Q: The target is the SpoIIAA-like protein from Thalassovita mediterranea.

Target sequence: MLTVTKPQENRIDITLSGKIDATTMRQGLDDLLSLSEGITNGVMMYRIPDFAMPSFAAIGVEMTRLPALFGLLTKFDRCAVLTDAAWLKSAAEMKGSLFGGIDIKAFDLDQNEEAEAWLKA

Starting minibinder: EDKKEIMKKFLRIMQEKIVEFLKKKGDDERLKIIRKLFNEVLKAIDDSDDEDKYEEIFYKVYAIFPI

Folding the sequences together gives this model.
């Protein structure tokens, strides 16, 4: 499951759960890019309750969108990543350190209020 | 192609796209970090003789770059 919503102006919510095939990846990434049009100084909440590696076909779809996805990072000031997987927390914070211009902070899945408060700070 | 070679191919494509992005930004310091990181990752995968080991390395690097 890959779900992308825009609950508020300049706010994107993403949920990634389970294995993603090429059709689901294409739909979710196109929705993400479309909903993010015109965003500046946005915030993102990214929930990963159950990570599974996408199919190779889905990863191929993701690779075709990489230039646009990296451009997307400039639209957001903060991204809260909610997951209980320690290795995903480390990866998310490393991404923020590598790219700069966006603060990425990891939270446990049950820390919704902390993540919401941090996104608004 | 076997699974290791497919994973290495995806990592090289990923590296290429990140380098292209950072070059457009003129961020030479991050370019050095990215090149070093991907060189070390590709070598670690290539040196791994255990599927679980090189898959774990790939998953960790892939997780850095999904949205």
């Amino acid at each position: 499951m890959l779900t992308v919503t825009k609950p508020q102006e300049n706010r994107i919510d993403i949920t990634l759960s389970g294995k993603i095939d090429a059709t689901t990846m294409r739909q979710g990434l196109d929705d993400l890019l479309s909903l993010s049009e015109g965003i500046t100084n946005g915030v993102m909440m990214y929930r990963i309750p159950d990570f599974a590696m996408p199919s190779f076909a889905a990863i191929g779809v993701e690779m075709t969108r990489l230039p646009a996805l990296f451009g997307l990072l400039t639209k957001f000031d903060r991204c809260a990543v909610l997951t209980d997987a320690a290795w995903l927390k480390s990866a998310a914070e490393m991404k923020g350190s590598l790219f700069g211009g966006i603060d990425i902070k990891a939270f446990d899945l049950d820390q919704n209020e902390e993540a919401e408060a941090w996104l608004k700070a | 192609e076997d699974k290791k070679e497919i994973m290495k191919k995806f990592l090289r494509i990923m590296q290429e796209k990140i380098v292209e992005f950072l070059k457009k930004k003129g961020d030479d310091e991050r370019l050095k970090i990215i090149r070093k990181l991907f060189n070390e990752v590709l070598k670690a995968i290539d040196d791994s003789d255990d599927e679980d080991k090189y898959e774990e390395i790939f998953y960790k690097v892939y997780a850095i770059f999904p949205i």

A: All structures and binding outcomes here are computed, and none is measured.

Q: The starting binder has no reliably predicted pose, so its Lys25 and Tyr59 have no clear partners. What's the verdict on K25R+Y59K?

A: Favourable: predicted binding improves, and both mutations stay. Lys59 lies against the target's Phe51, Met53 and Trp87, while Arg25 grazes its Phe99, Gly100 and Gly101. Lysine's hydrocarbon stem may suit that greasy patch, though either mutation could be responsible.

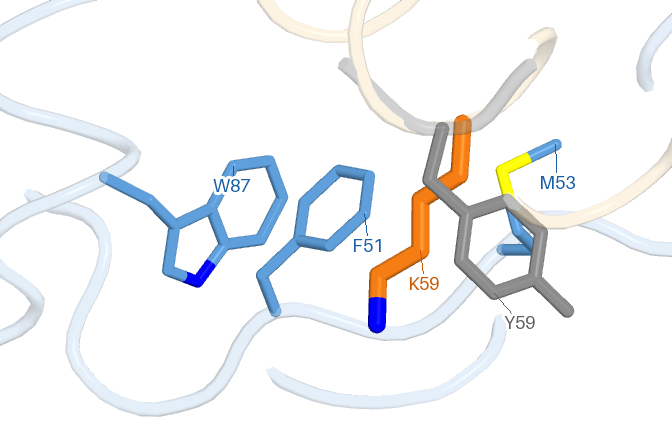
Y59K is shown with the old side chain gray, the new one orange, and target Phe51, Met53 and Trp87 blue. These views use one predicted model apiece and draw its polar contacts as dashes; the text goes by what most predictions agree on, which may be fewer bonds.

Q: In the binder's first helix, Lys3 touches target Phe56, and Phe10 touches target Ile59, Glu62, Met63 and Leu66. Would K3E+F10N make the complex more or less stable?

A: Less stable, by prediction, so the pair is dropped. No dependable pose remains. Small, polar asparagine probably covers this largely nonpolar surface poorly.

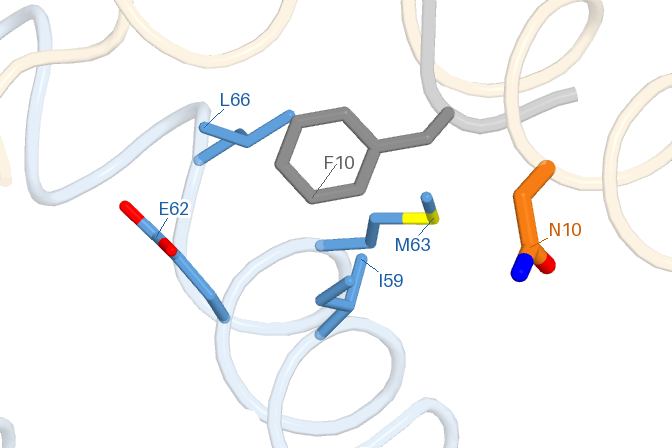
F10N is shown with target Ile59, Glu62, Met63 and Leu66.

Q: F10R+I33Y replaces the same phenylalanine, plus Ile33, which brushes target Leu98. Does it outperform the best design so far?

A: No, it is predicted to underperform, with no clear pose, and is discarded. A charge among hydrophobic residues may be costly, but Tyr33 could also contribute.

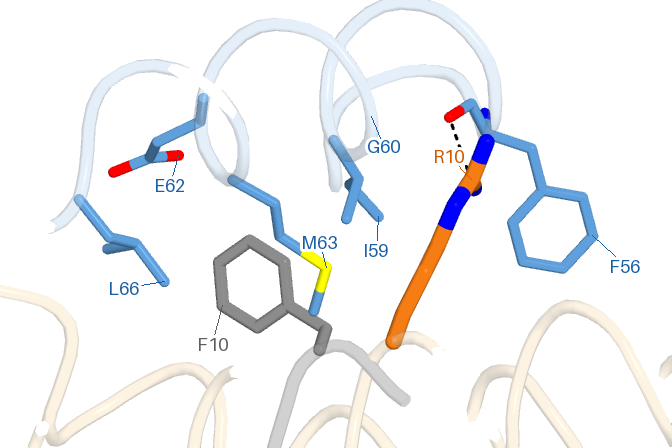
F10R is shown with target Phe56, Ile59, Met63 and Leu66.

Q: In the binder's third helix, Phe65 meets target Leu98 and Phe99, and Pro66's backbone hydrogen-bonds to target Lys95. What's the verdict on F65Y+P66A?

A: Neutral. Predicted binding is about unchanged, and neither is kept. Tyr65 retains only Leu98, and Ala66 skims target Glu62 and Lys95. New contacts may compensate: binder Met14 reaches target Phe70, and binder Ile67 reaches target Tyr46 and Phe51.

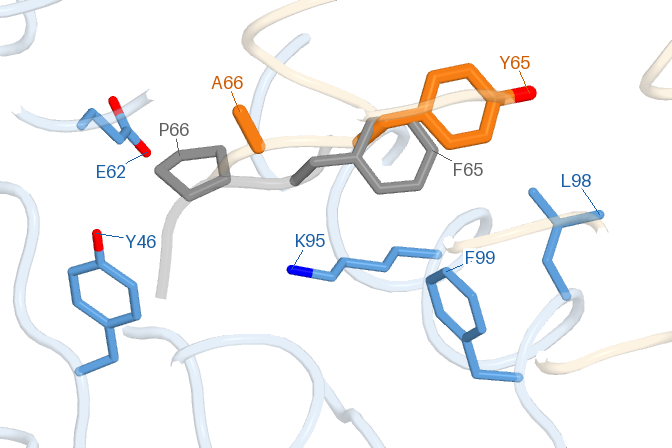
F65Y+P66A is shown with target Glu62, Lys95, Leu98 and Phe99.

Q: Binder Leu37 has no steady target contact, while Tyr62 rests on target Phe51, Met53 and Pro54 and hydrogen-bonds to Glu62. How stable would the complex be with L37V+Y62S?

A: Far less stable in the model, so both are rejected. The pose becomes uncertain. Serine probably cannot replace the ring's packing or reach, and Val37 might disturb the binder's own fold.

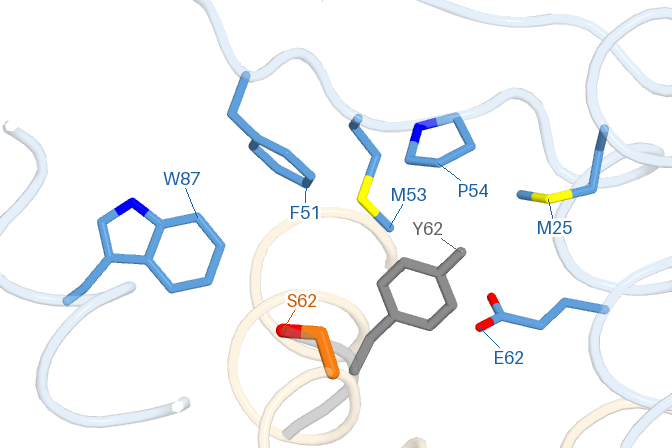
Y62S is shown with target Phe51, Met53, Pro54 and Glu62.

Q: Binder Lys17 touches target Pro67 and Phe70, and Ile18 touches target Phe70 and Phe99. Does K17D+I18A outperform the best design so far?

A: Yes, by a large predicted margin, and both carry forward. Those contacts persist, and Asp17 adds target Leu66. Binder Ile6 gains target Phe56, while Phe10 shifts from target Glu62 and Leu66 to Phe56 and Gly60. Shorter side chains may let the first helix settle more snugly.

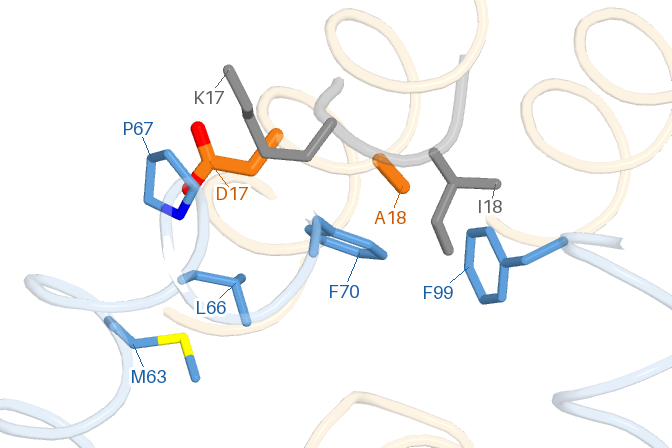
K17D+I18A is shown with target Leu66, Pro67, Phe70 and Phe99.

Q: Binder Phe10 now covers target Phe56, Ile59, Gly60 and Met63, and the terminal Ile67 touches target Leu29. What's the verdict on F10M+I67L?

A: Unfavourable, with weaker predicted binding, so neither stays. Met10 holds only Ile59 and Met63, Leu67 moves to target Tyr46, and binder Ile6 loses Phe56. A flexible chain may fill this site less well than a broad ring.

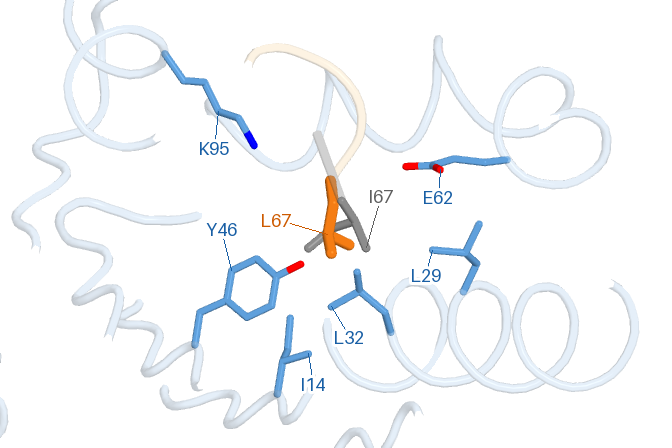
I67L is shown with target Leu29 and Tyr46.

Q: Binder Met14 sits against target Met63 and Leu66, with Ile67 still on target Leu29. Would M14R+I67Y stabilize or destabilize the complex?

A: It is predicted to destabilize it greatly, and is dropped. No trustworthy pose emerges. Arginine's charge may suit the nonpolar site badly, or tyrosine may crowd the terminus.

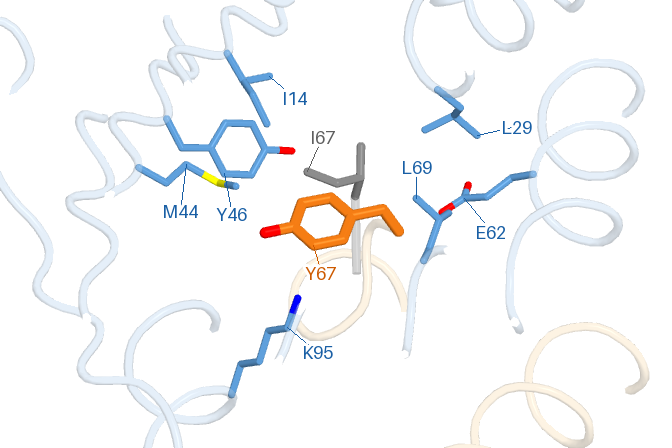
I67Y is shown with target Leu29, Met44 and Tyr46.

Q: Binder Met7 touches target Phe56, while Lys23 has no consistent partner. Does M7I+K23R beat the best design so far?

A: Yes, modelled binding improves, and both are kept. Ile7 still meets Phe56 and Arg23 finds no steady partner, so the contacts don't explain the gain.

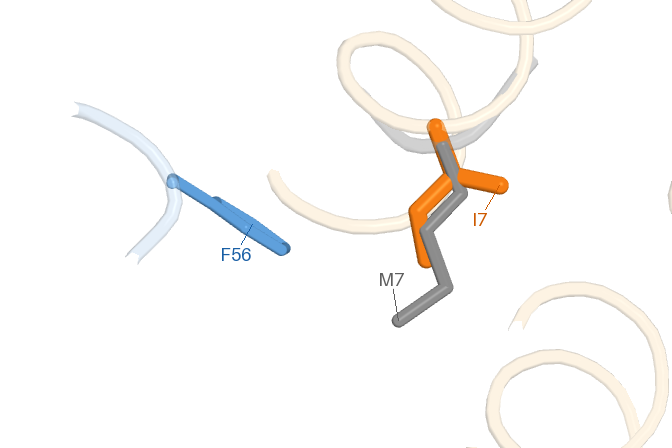
M7I is shown with target Phe56.

Q: Binder Glu55 makes no lasting contact, and Pro66 now lies against target Leu69, Phe70 and Lys95. What's the verdict on E55R+P66A?

A: Favourable: computed binding improves, and both stay. Arg55 grazes target Phe56, and Ala66 grazes target Glu62 and Met63. Binder Phe65 gains target Leu98, and Ile67 gains target Tyr46 and Phe51. Removing proline may let the tail repack, but the earlier pair containing P66A is neutral, so Arg55 or the context may matter.

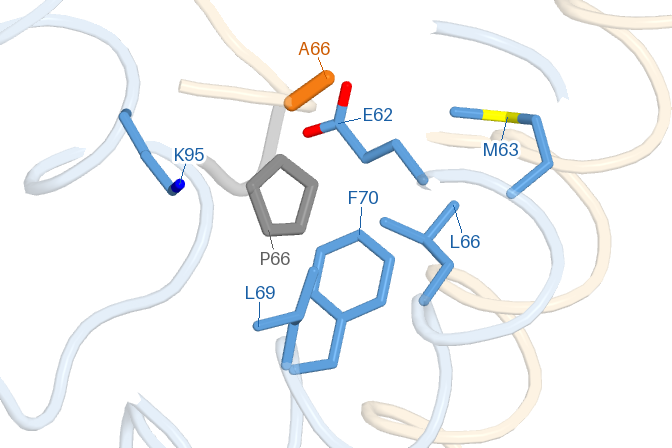
P66A is shown with target Glu62, Met63, Leu69, Phe70 and Lys95.

Q: Binder Leu22 touches target Phe99. Arg30, in the second helix, contacts target Leu98 and Phe99 and hydrogen-bonds to the backbone of Ser97 and Leu98. Is the complex more or less stable with L22F+R30F?

A: Less stable, as modelled, so the pair is set aside. Both rings reach Leu98, but binder Ala18 loses Phe99, and binder Phe21 loses target Leu73 and Thr74. Phenylalanine cannot supply arginine's hydrogen bonds, and added bulk may displace neighbours.

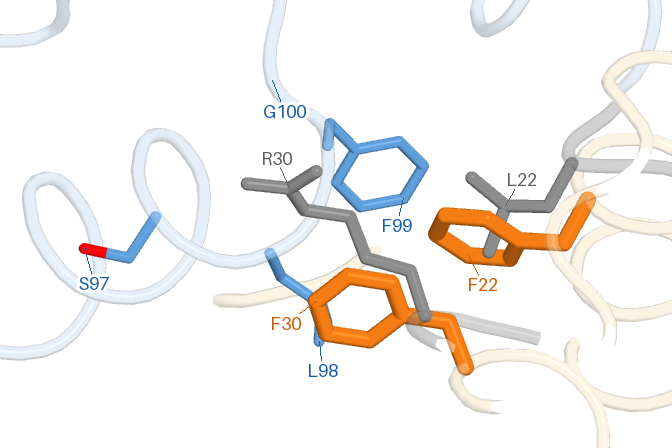
L22F+R30F is shown with target Ser97, Leu98 and Phe99.

Q: Binder Lys3 rests on target Phe56, and Asp46 has no regular partner. Does K3E+D46E outperform the best design so far?

A: No, they are predicted to perform alike, and neither mutation is adopted. Glu3 keeps Phe56, probably through its carbon stem, and Glu46 gains nothing. This suggests F10N drives the loss with K3E+F10N.

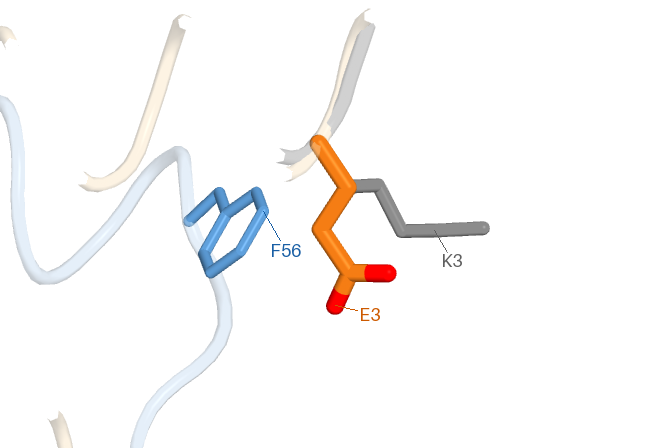
K3E is shown with target Phe56.

Q: Binder Phe21 spans target Phe70, Leu73, Thr74 and Phe99, and Ala63 touches target Trp87. What's the verdict on F21L+A63M?

A: Unfavourable: expected binding weakens, and both are dropped. Leu21 keeps only Phe70 and Phe99. The new methionine adds target Phe51 and Leu88, while binder Ile67 loses Phe51, so crowding there is one possible cause.

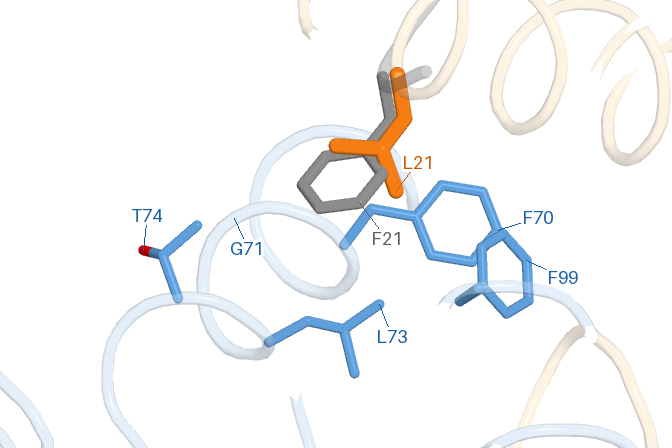
F21L is shown with target Phe70, Leu73, Thr74 and Phe99.

Q: Binder Met14 still meets target Met63 and Leu66, and Ile67 meets target Tyr46 and Phe51. What would M14F+I67Y do to the complex's stability?

A: Predicted stability falls sharply, so neither stays. Phe14 keeps both partners, while Tyr67 touches target Leu16 and Phe51 and hydrogen-bonds to Ala52's backbone. Binder Tyr62 loses Phe51, hinting that the larger rings disturb the fit despite the added bond.

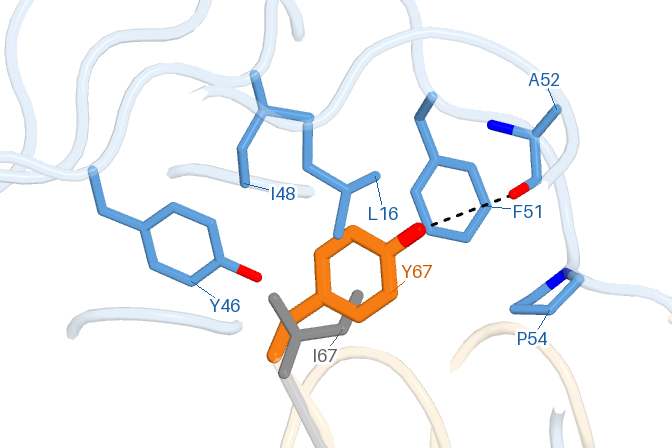
I67Y is shown with target Leu16, Tyr46, Phe51 and Ala52.

Q: F21E+K60N replaces the binder's ring on target Phe70, Leu73, Thr74 and Phe99, plus a lysine without steady contacts. Does it outperform the best design so far?

A: No, predicted binding is similar, and the pair isn't kept. Glu21 retains only Phe70, and Asn60 brushes target Trp87. A new hydrogen bond from binder Arg25 to target Gly100's backbone may compensate, so the ring appears dispensable here.

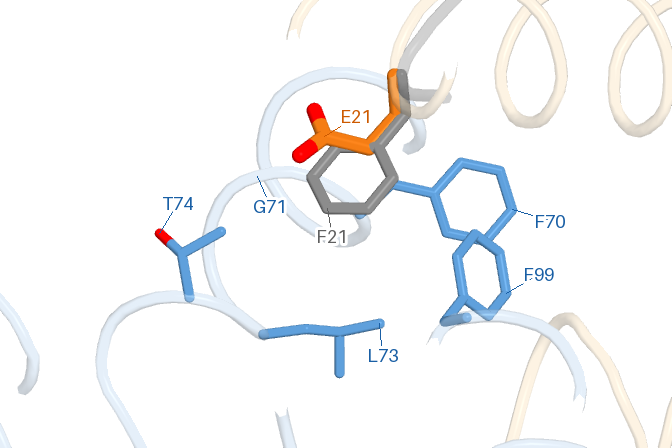
F21E is shown with target Phe70, Leu73, Thr74 and Phe99.

Q: Binder Glu1 has no stable partner, and Ala66 lightly touches target Glu62 and Met63. What's the verdict on E1S+A66V?

A: Neutral in the prediction, so neither is retained. Ser1 stays free, and Val66 sits against target Glu62, Met63 and Leu66. Binder Tyr62 loses target Ile59, perhaps cancelling the benefit.

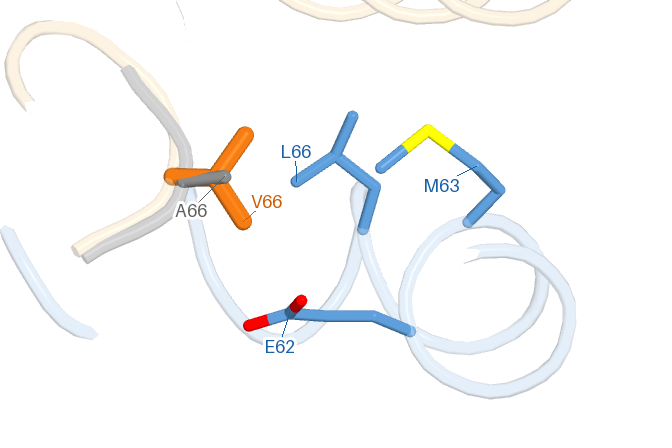
A66V is shown with target Glu62, Met63 and Leu66.

Q: Binder Met14 contacts target Met63 and Leu66, and Lys59 contacts target Phe51, Met53 and Trp87. Would M14R+K59A leave the complex more or less stable?

A: Much less stable, by prediction, and it is rejected. Arg14 shifts to target Leu66 and Phe70, Ala59 keeps only Met53, and binder Phe10 slips off target Phe56 and Gly60. Both a misplaced charge and lost packing are plausible causes.

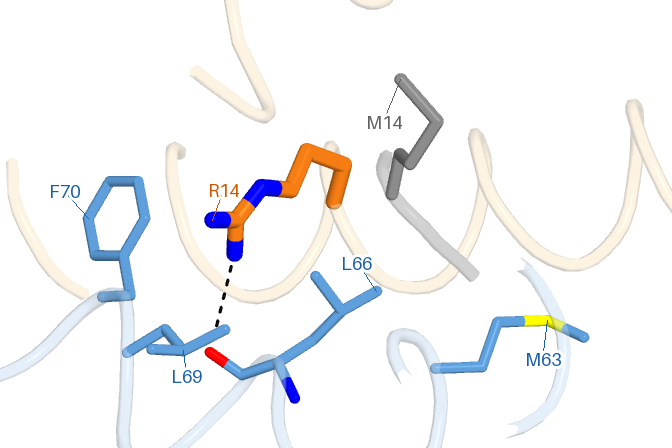
M14R is shown with target Met63, Leu66 and Phe70.

Q: Which design is best overall?

A: The one carrying M7I+K17D+I18A+K23R+K25R+E55R+Y59K+P66A. It has a confidently modelled interface and far better predicted binding than the start.

Final sequence: EDKKEIIKKFLRIMQEDAVEFLRKRGDDERLKIIRKLFNEVLKAIDDSDDEDKYREIFKKVYAIFAI

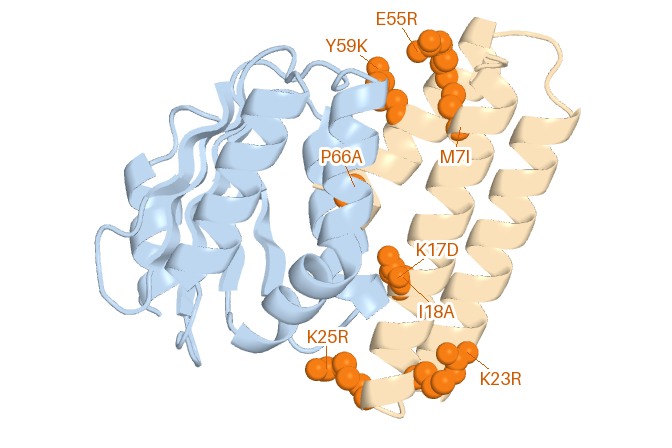
The final complex shows the target in pale blue, the binder in pale orange, and side chains differing from the start as orange spheres.

Q: What does this target want from a binder?

A: The predictions favour nonpolar packing with carefully sized side chains. On the binder's first helix, that means a ring at 10 and methionine at 14, covering the target from Phe56 to Leu66, with short residues at 17 and 18 beside target Phe70. On the second, Arg30 supplies hydrogen bonds to the target's backbone. On the third, long Lys59 and aromatic Tyr62 cover target Phe51 and Met53, followed by Ile67 against target Tyr46. Binder positions 3, 21 and 66 appear more tolerant.

The predictions disfavour replacing Phe10, adding charge or a ring at 14, shrinking 59 or 62, and putting rings at 30 or 67. Every trial pairs two mutations, so these individual preferences remain inferences.